# Shaping a nanobody against a 4Fe-4S dicluster protein

A cysteine in a short, glycine-rich loop marks this site on a 4Fe-4S dicluster domain-containing protein from Rikenellaceae. The binder was a 123-residue nanobody, numbered sequentially rather than by an antibody scheme. All structures and binding outcomes here were predicted by computer, and none was measured.

Target sequence, possibly a single domain: MSRKQTEFVKLVSRLCEACWECIPACPRQVIGRVIFPGHRHVVFRYADRCVGCGTCVQACRLHVFRWISQPQKPVR

Starting nanobody: QVQLVESGGGLVQAGGSLRLSCAASGSISNIYVMGWYRQAPGKERELVAAINSYGSTKYADSVKGRFTISRDNAKNTVYLQMNSLKPEDTAVYYCNFMEVRRYGGRYELYDYWGKGTPVTVSS

Here is the predicted structure of the unmutated complex.
């Protein structure tokens, strides 16, 4: 089970500045935090819960979260 | 107030098919994800299938190849085609709509759940 990827989105932990705003933004509580000396960033703690809503991608101003595949257009 | 109404459940013999439908009533506009969950007696609710606004789908491993989720955005309706049904598919099936509204620089997330539709698969 990947801590940096769900079925829909990946995260680039080195870009994380530990603001933690994305954690409450995830409606399925997929995202957790890592806090060790030298490591303060998010991870996907419950990646299997992700349903691909994309709120984490939209919420993070530092672009930590990215779609695994480039979305085309919303389904009609 | 938004209400989700499921239909299409019932009793079916193993190997049979059912088609579940779920439509939203009331004012709802930006539905990012539509999905189906199920809960059997004594078990936790589990995701069965989800479809996002880009058409990408997710299925539980136990239903892959047998169930197909689809959505009709003009009707605010989600469907679940269930083929090759097994007794272990017996559960109450709940539809779920995830609406996201934006207010200034904030997001508000609204989860809507149906009341559930029972599906019983007899051997």
């Amino acid at each position: 089970m990947s801590r940096k990827q769900t079925e829909f989105v990946k995260l680039v932990s080195r870009l994380c500045e530990a603001c933690w705003e994305c954690i409450p933004a995830c409606p399925r509580q997929v995202i957790g935090r890592v806090i060790f000396p030298g490591h303060r960033h998010v991870v996907f703690r419950y990646a299997d819960r992700c349903v691909g809503c994309g709120t984490c991608v939209q919420a993070c101003r530092l672009h930590v979260f990215r779609w695994i595949s480039q979305p085309q257009k919303p389904v009609r | 107030q938004v209400q989700l109404v499921e239909s299409g459940g019932g009793l079916v013999q193993a190997g049979g098919s059912l088609r579940l439908s779920c439509a939203a009533s009331g004012s709802i506009s930006n539905i990012y994800v539509m999905g189906w969950y199920r809960q059997a007696p004594g078990k936790e609710r589990e995701l069965v299938a989800a479809i996002n606004s880009y058409g990408s789908t997710k299925y539980a491993d136990s239903v892959k190849g047998r169930f197909t989720i689809s959505r009709d955005n003009a009707k605010n309706t989600v469907y679940l085609q269930m083929n090759s049904l097994k007794p272990e598919d017996t559960a109450v099936y709940y539809c779920n709509f995830m609406e996201v509204r934006r207010y200034g620089g904030r997001y508000e997330l609204y989860d809507y759940w149906g009341k559930g539709t029972p599906v019983t698969v007899s051997s």

The nanobody's CDR1 lay over that cysteine, the target's Cys53. CDR2 faced the target's Phe8 and C-terminal tail, while CDR3 covered its Pro27, Arg28 and Thr55. Each mutant was made from, and compared with, the best design so far, called the template.

## The Pro27 patch and the Phe8 edge

The first mutant carried Leu109Met in CDR3, where leucine had rested on the target's Pro27. Predicted binding was improved, and this became the template. Methionine touched both Pro27 and Ala25, while the nanobody's Tyr37 lost its hydrogen bond to target Arg28. A flexible chain may have fitted better here, though the added contact need not be the cause.

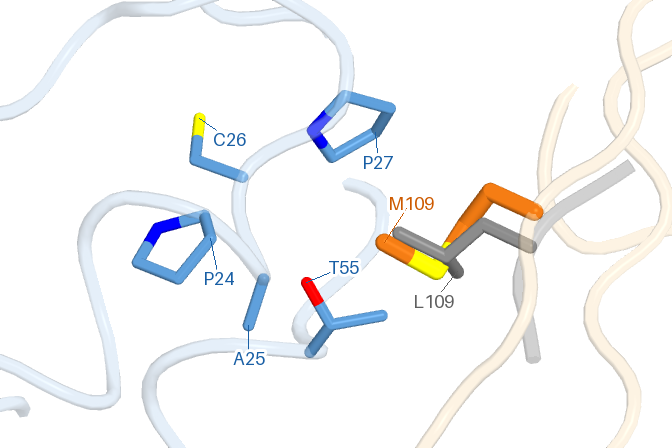
Leu109Met beside target Ala25, Pro27 and Thr55, with the old side chain gray, the new one orange and target residues blue. Here and below, any dashes link polar atoms that lie close in one sampled model; the text follows the consensus of the predictions, so the two can differ.

Lys58Ala shortened a CDR2 lysine that lay against the target's Glu7 and Phe8 and hydrogen-bonded to the backbone of Asp48 and Cys50. The mutant was far less likely to bind, by the model, and could not be placed reliably. Lysine probably served twice over, packing with its carbon chain and donating hydrogen bonds from its tip. Alanine can do neither at that distance.

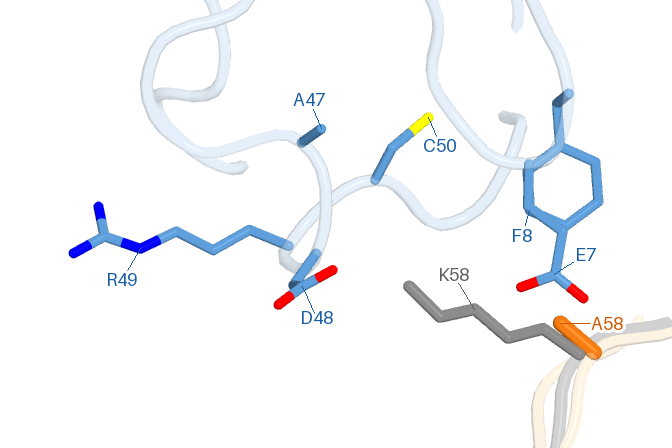
Lys58Ala, laid onto the earlier pose, near target Glu7, Phe8, Asp48 and Cys50.

In CDR3, Met98Trp replaced a side chain nestled against the target's Pro27, Arg28 and Cys53. This was predicted to weaken binding greatly, and no dependable complex emerged. The rigid indole was probably too large for the space.

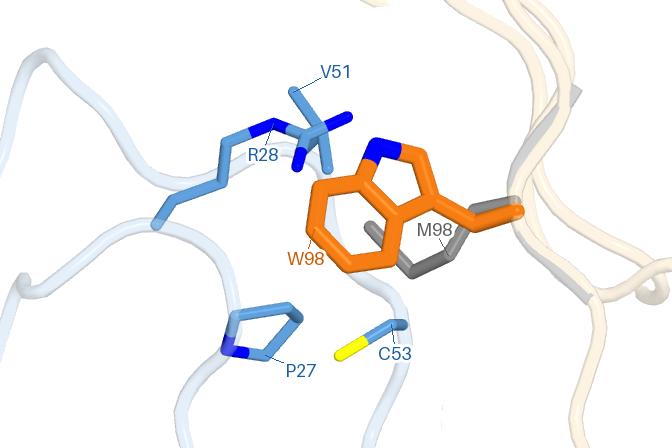
Met98Trp, laid onto the earlier pose, among target Pro27, Arg28, Val51 and Cys53.

## The target's tail and cysteine loop

The nanobody's Tyr54, in CDR2, stretched along the target's tail from Pro71 to Pro74. With Tyr54Val, predicted binding was reduced. Valine only grazed the tail's Lys73 and Val75, and a new salt bridge from nanobody Lys58 to target Glu7 did not compensate. The short side chain likely reached too little surface.

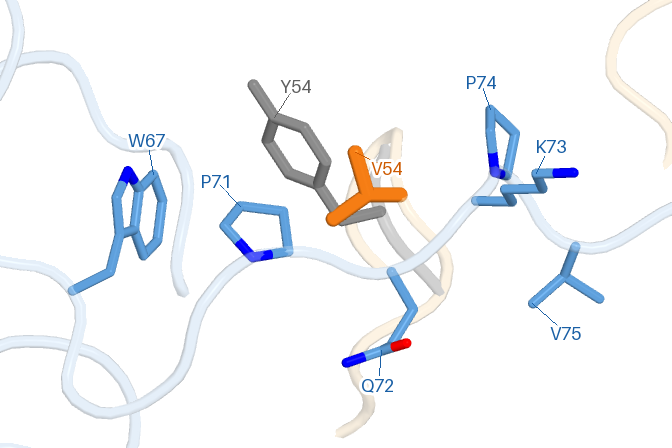
Tyr54Val beside the target's tail, Pro71 to Val75.

Ser53Ile/Tyr54Arg/Ser56Gly altered that tyrosine and the CDR2 serines near it. Ser53 had made a backbone hydrogen bond with target Val75, and Ser56 had touched target Phe8. Predicted binding was essentially unchanged, so the template stayed. Isoleucine and glycine made only glancing contact, while arginine settled on the target's Trp67. That new packing may have offset the losses, but the effects could not be separated.

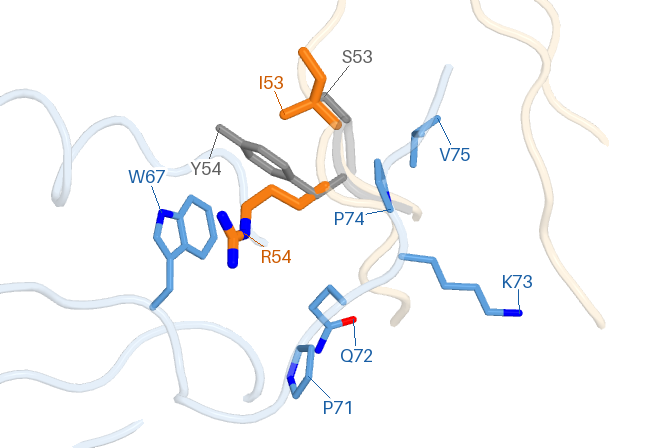
Tyr54Arg and Ser53Ile near target Trp67 and Pro71 to Val75.

Ser53Arg changed only the serine whose backbone paired with target Val75. The mutant was expected to be a stronger binder and became the template. Arginine merely brushed the target's Gln58, so its own contacts did not explain the gain. Elsewhere, nanobody Tyr37 regained its bond to Arg28 and Met109 reached Thr55, suggesting a small shift in the overall fit.

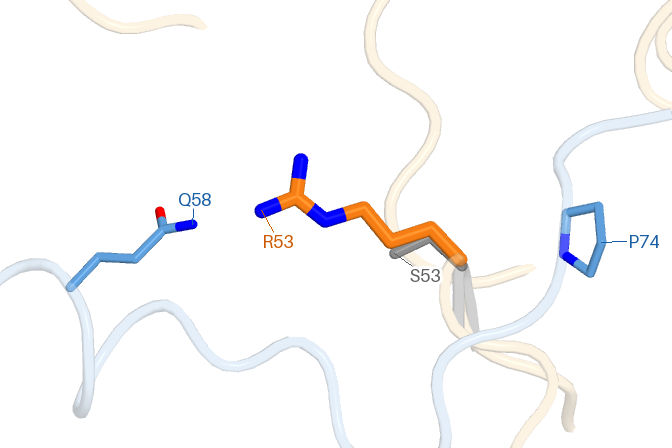
Ser53Arg with target Gln58 and Pro74.

In CDR1, Val33Asn replaced a valine seated on the target's Val51 and Cys53. Predicted binding was sharply reduced, and the model found no convincing pose. Burying an amide against this nonpolar patch would probably cost it hydrogen bonds to water with little in return.

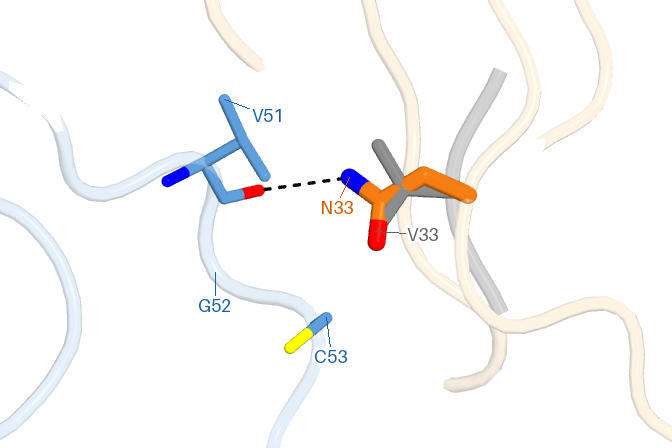
Val33Asn facing target Val51, Gly52 and Cys53.

Arg53Val removed the arginine and its light touch on target Gln58. This mutant was less likely to bind, by the model. The backbone bond to target Val75 returned, but nanobody Tyr32 and Tyr37 lost their hydrogen bonds to Gln58 and Arg28. The cost may therefore have arisen elsewhere in the interface.

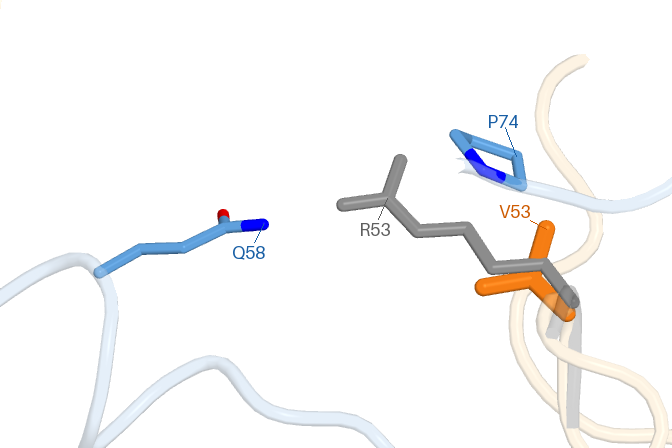
Arg53Val near target Gln58 and Pro74.

Ser56Ala took the hydroxyl off a CDR2 residue lying against target Phe8. It left predicted binding about the same and was not kept. Alanine met the ring too, which suggested that the hydroxyl contributed little.

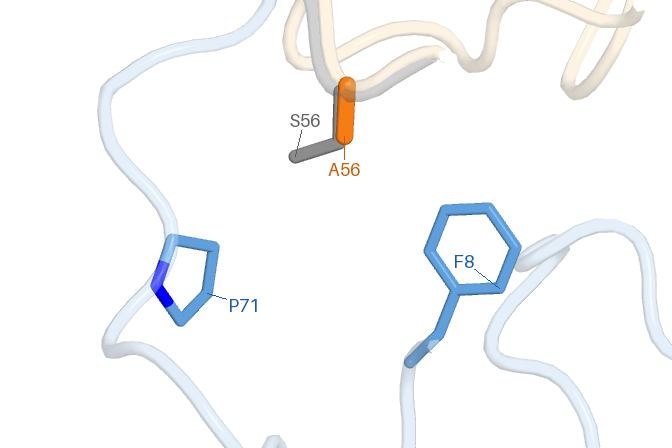
Ser56Ala with target Phe8 and Pro71.

Arg53Trp put a large aromatic group in place of the arginine that skimmed target Gln58. A weaker binder was expected. Tryptophan packed on the target's Pro74 and restored the backbone bond to Val75, so the contacts did not explain the decline. Arginine's charge or flexibility may have suited this spot better.

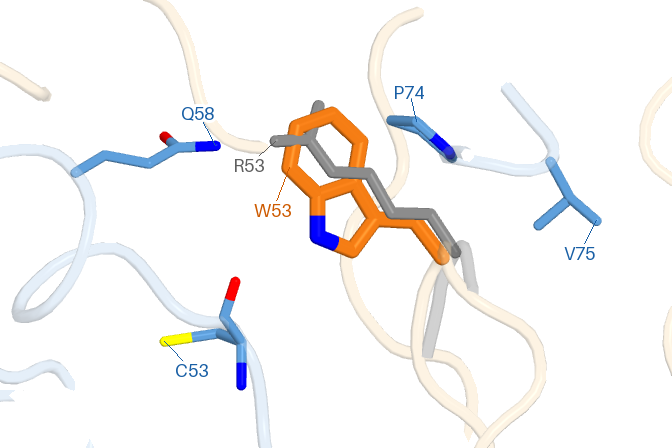
Arg53Trp among target Cys53, Gln58, Pro74 and Val75.

## Arg28 and the surface under the CDRs

Asp111Glu lengthened the CDR3 acid that formed a salt bridge with the target's Arg28. The model saw no real difference in binding, and aspartate was retained. Glutamate kept the bridge while nearby CDR3 packing rearranged, so charge seemed to matter more than length.

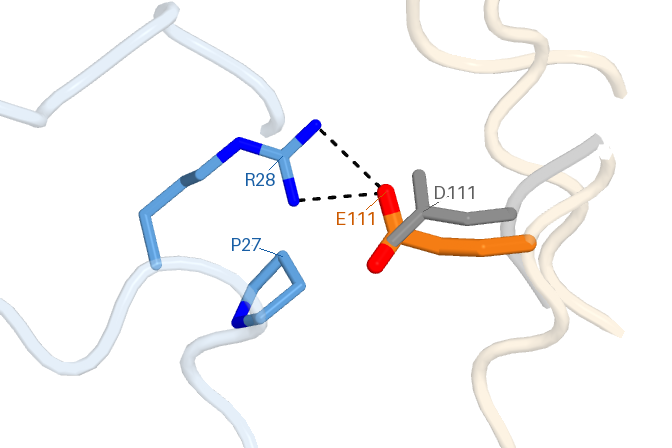
Asp111Glu beside target Pro27 and Arg28.

Tyr32Thr/Lys58Arg/Met109Leu involved every CDR. Tyr32 had covered the target's Cys53 and Thr55 and hydrogen-bonded to Gln58. Lys58 had held the target's Glu7, Phe8, Asp48 and Cys50, and Met109 had touched Ala25, Pro27 and Thr55. Together the changes were predicted to weaken binding severely, leaving no trustworthy pose. Losing the aromatic ring or fitting arginine's broader tip into the lysine site could have been responsible, but no single change could be blamed.

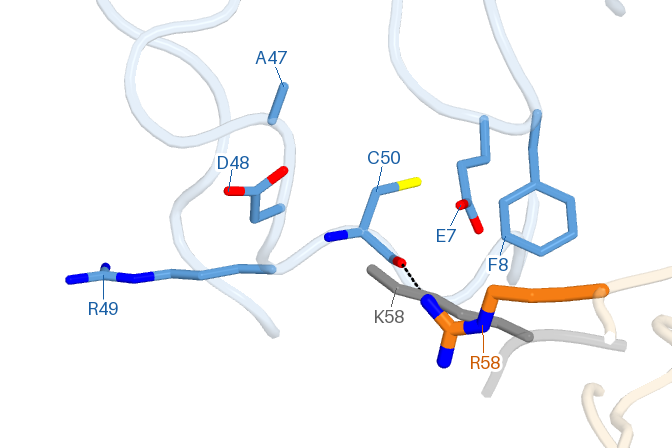
Lys58Arg near target Glu7, Phe8, Asp48 and Cys50.

Met98Leu/Gly105Tyr/Met109Phe lay entirely in CDR3. Met98 had contacted target Pro27 and Cys53, Gly105 had no lasting contact, and Met109 had spanned Ala25, Pro27 and Thr55. Predicted binding was improved, making this the template. Leucine held Pro27, Tyr105 made no stable contact, and phenylalanine added the target's Cys26 to methionine's partners. Nanobody Tyr107 shifted from Gln58 toward Ala25 and Thr55, and framework Lys64 formed a salt bridge with target Glu7, while Tyr32 and Tyr37 lost their hydrogen bonds. Better CDR3 packing was a plausible cause, but the credit belonged to the set.

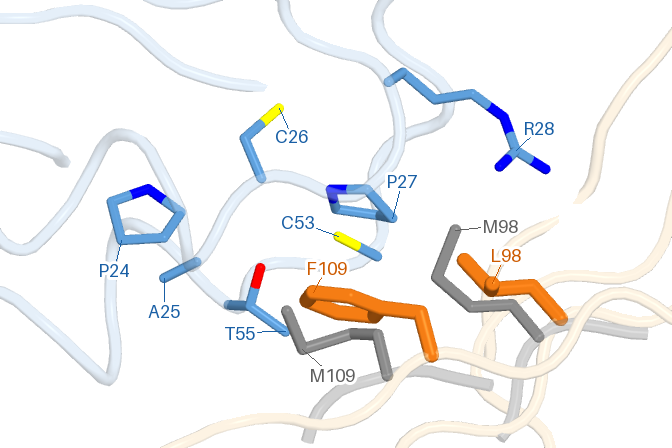
Met109Phe and Met98Leu around target Ala25, Cys26, Pro27, Cys53 and Thr55.

Leu98Ala trimmed the leucine resting on target Pro27. The result was expected to be a much weaker binder. Alanine scarcely reached the proline, and nanobody Tyr32, Val33 and Lys58 each lost some packing. With tryptophan also disfavored, this space appeared to need a medium-sized hydrophobic side chain.

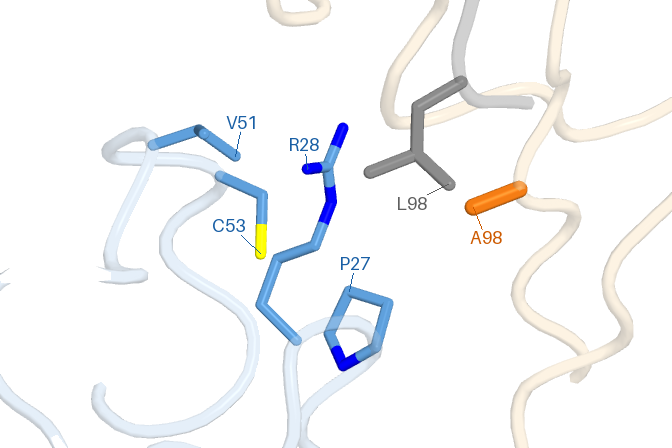
Leu98Ala among target Pro27, Arg28, Val51 and Cys53.

Phe109Gly removed the ring covering the target's Ala25, Cys26, Pro27 and Thr55. Predicted binding was roughly unchanged, and the template stood. Glycine hardly met Pro27, but nanobody Tyr32 and Tyr107 re-engaged target Gln58, perhaps making up the difference. A well-packed side chain can thus be dispensable.

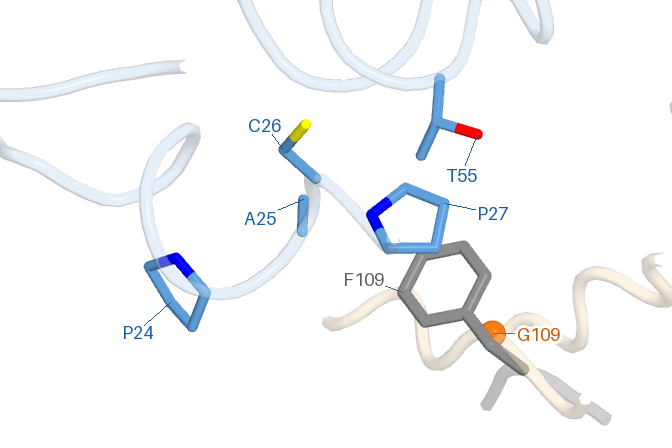
Phe109Gly beside target Ala25, Cys26, Pro27 and Thr55.

## The Trp67 and Thr55 flanks

Tyr54Leu revisited the CDR2 tyrosine, which now touched the target's Trp67, Pro71, Lys73 and Pro74. The mutant was about as likely to bind, by the model, and was not adopted. Leucine kept only Trp67, and nanobody Asn73 lost its bond to the backbone of target Val75. Arginine had also reached Trp67 whereas valine had not, so length may have mattered more than aromaticity.

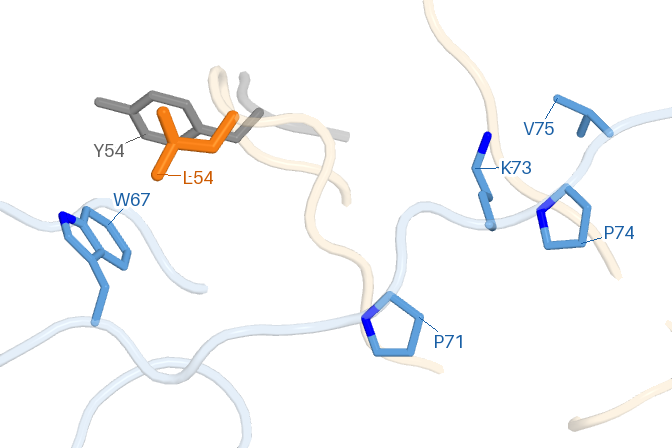
Tyr54Leu near target Trp67, Pro71, Lys73 and Pro74.

Val100Asn made a CDR3 residue polar where it had packed against the target's Thr55. The change was predicted to weaken binding. Asparagine barely met the threonine. Nanobody Tyr32 traded Thr55 packing for a hydrogen bond to Gln58, and the bridge from Lys64 to target Glu7 disappeared. Valine's nonpolar surface probably suited the threonine's methyl group better.

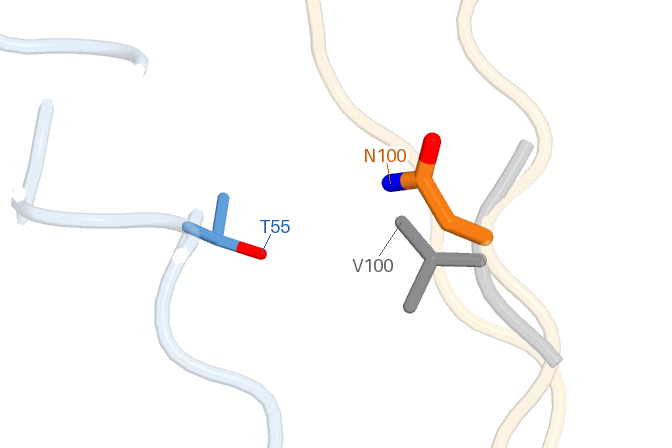
Val100Asn facing target Thr55.

## What the target asks of a binder

The best design differed from the start by Ser53Arg/Met98Leu/Gly105Tyr/Leu109Phe. Its predicted binding was greatly improved, and its interface was modelled with confidence.

Final nanobody: QVQLVESGGGLVQAGGSLRLSCAASGSISNIYVMGWYRQAPGKERELVAAINRYGSTKYADSVKGRFTISRDNAKNTVYLQMNSLKPEDTAVYYCNFLEVRRYGYRYEFYDYWGKGTPVTVSS

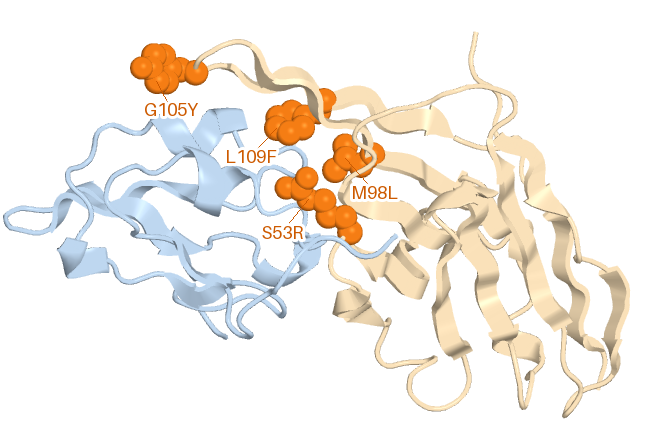
The whole final complex, with the target pale blue, the nanobody pale orange and side chains that differ from the start as orange spheres.

The predictions favored a closely fitted nonpolar center: nanobody Val33 on the target's Val51 and Cys53, leucine or methionine at 98 on Pro27, and Val100 on Thr55. They also favored Lys58, packed against target Phe8 and bonded to the backbone of Asp48 and Cys50. Nanobody Tyr32 covered Cys53 and Thr55, though it was never tested alone.

Around that center, the model preferred arginine at nanobody position 53, for unclear reasons, and a side chain longer than valine at 54. It accepted either acid at 111 opposite target Arg28, serine or alanine at 56, and even glycine at 109. The changes it most disfavored were a polar amide at 33, tryptophan or alanine at 98, and removal of the lysine at 58, with smaller predicted costs for an amide at 100 and valine or tryptophan at 53.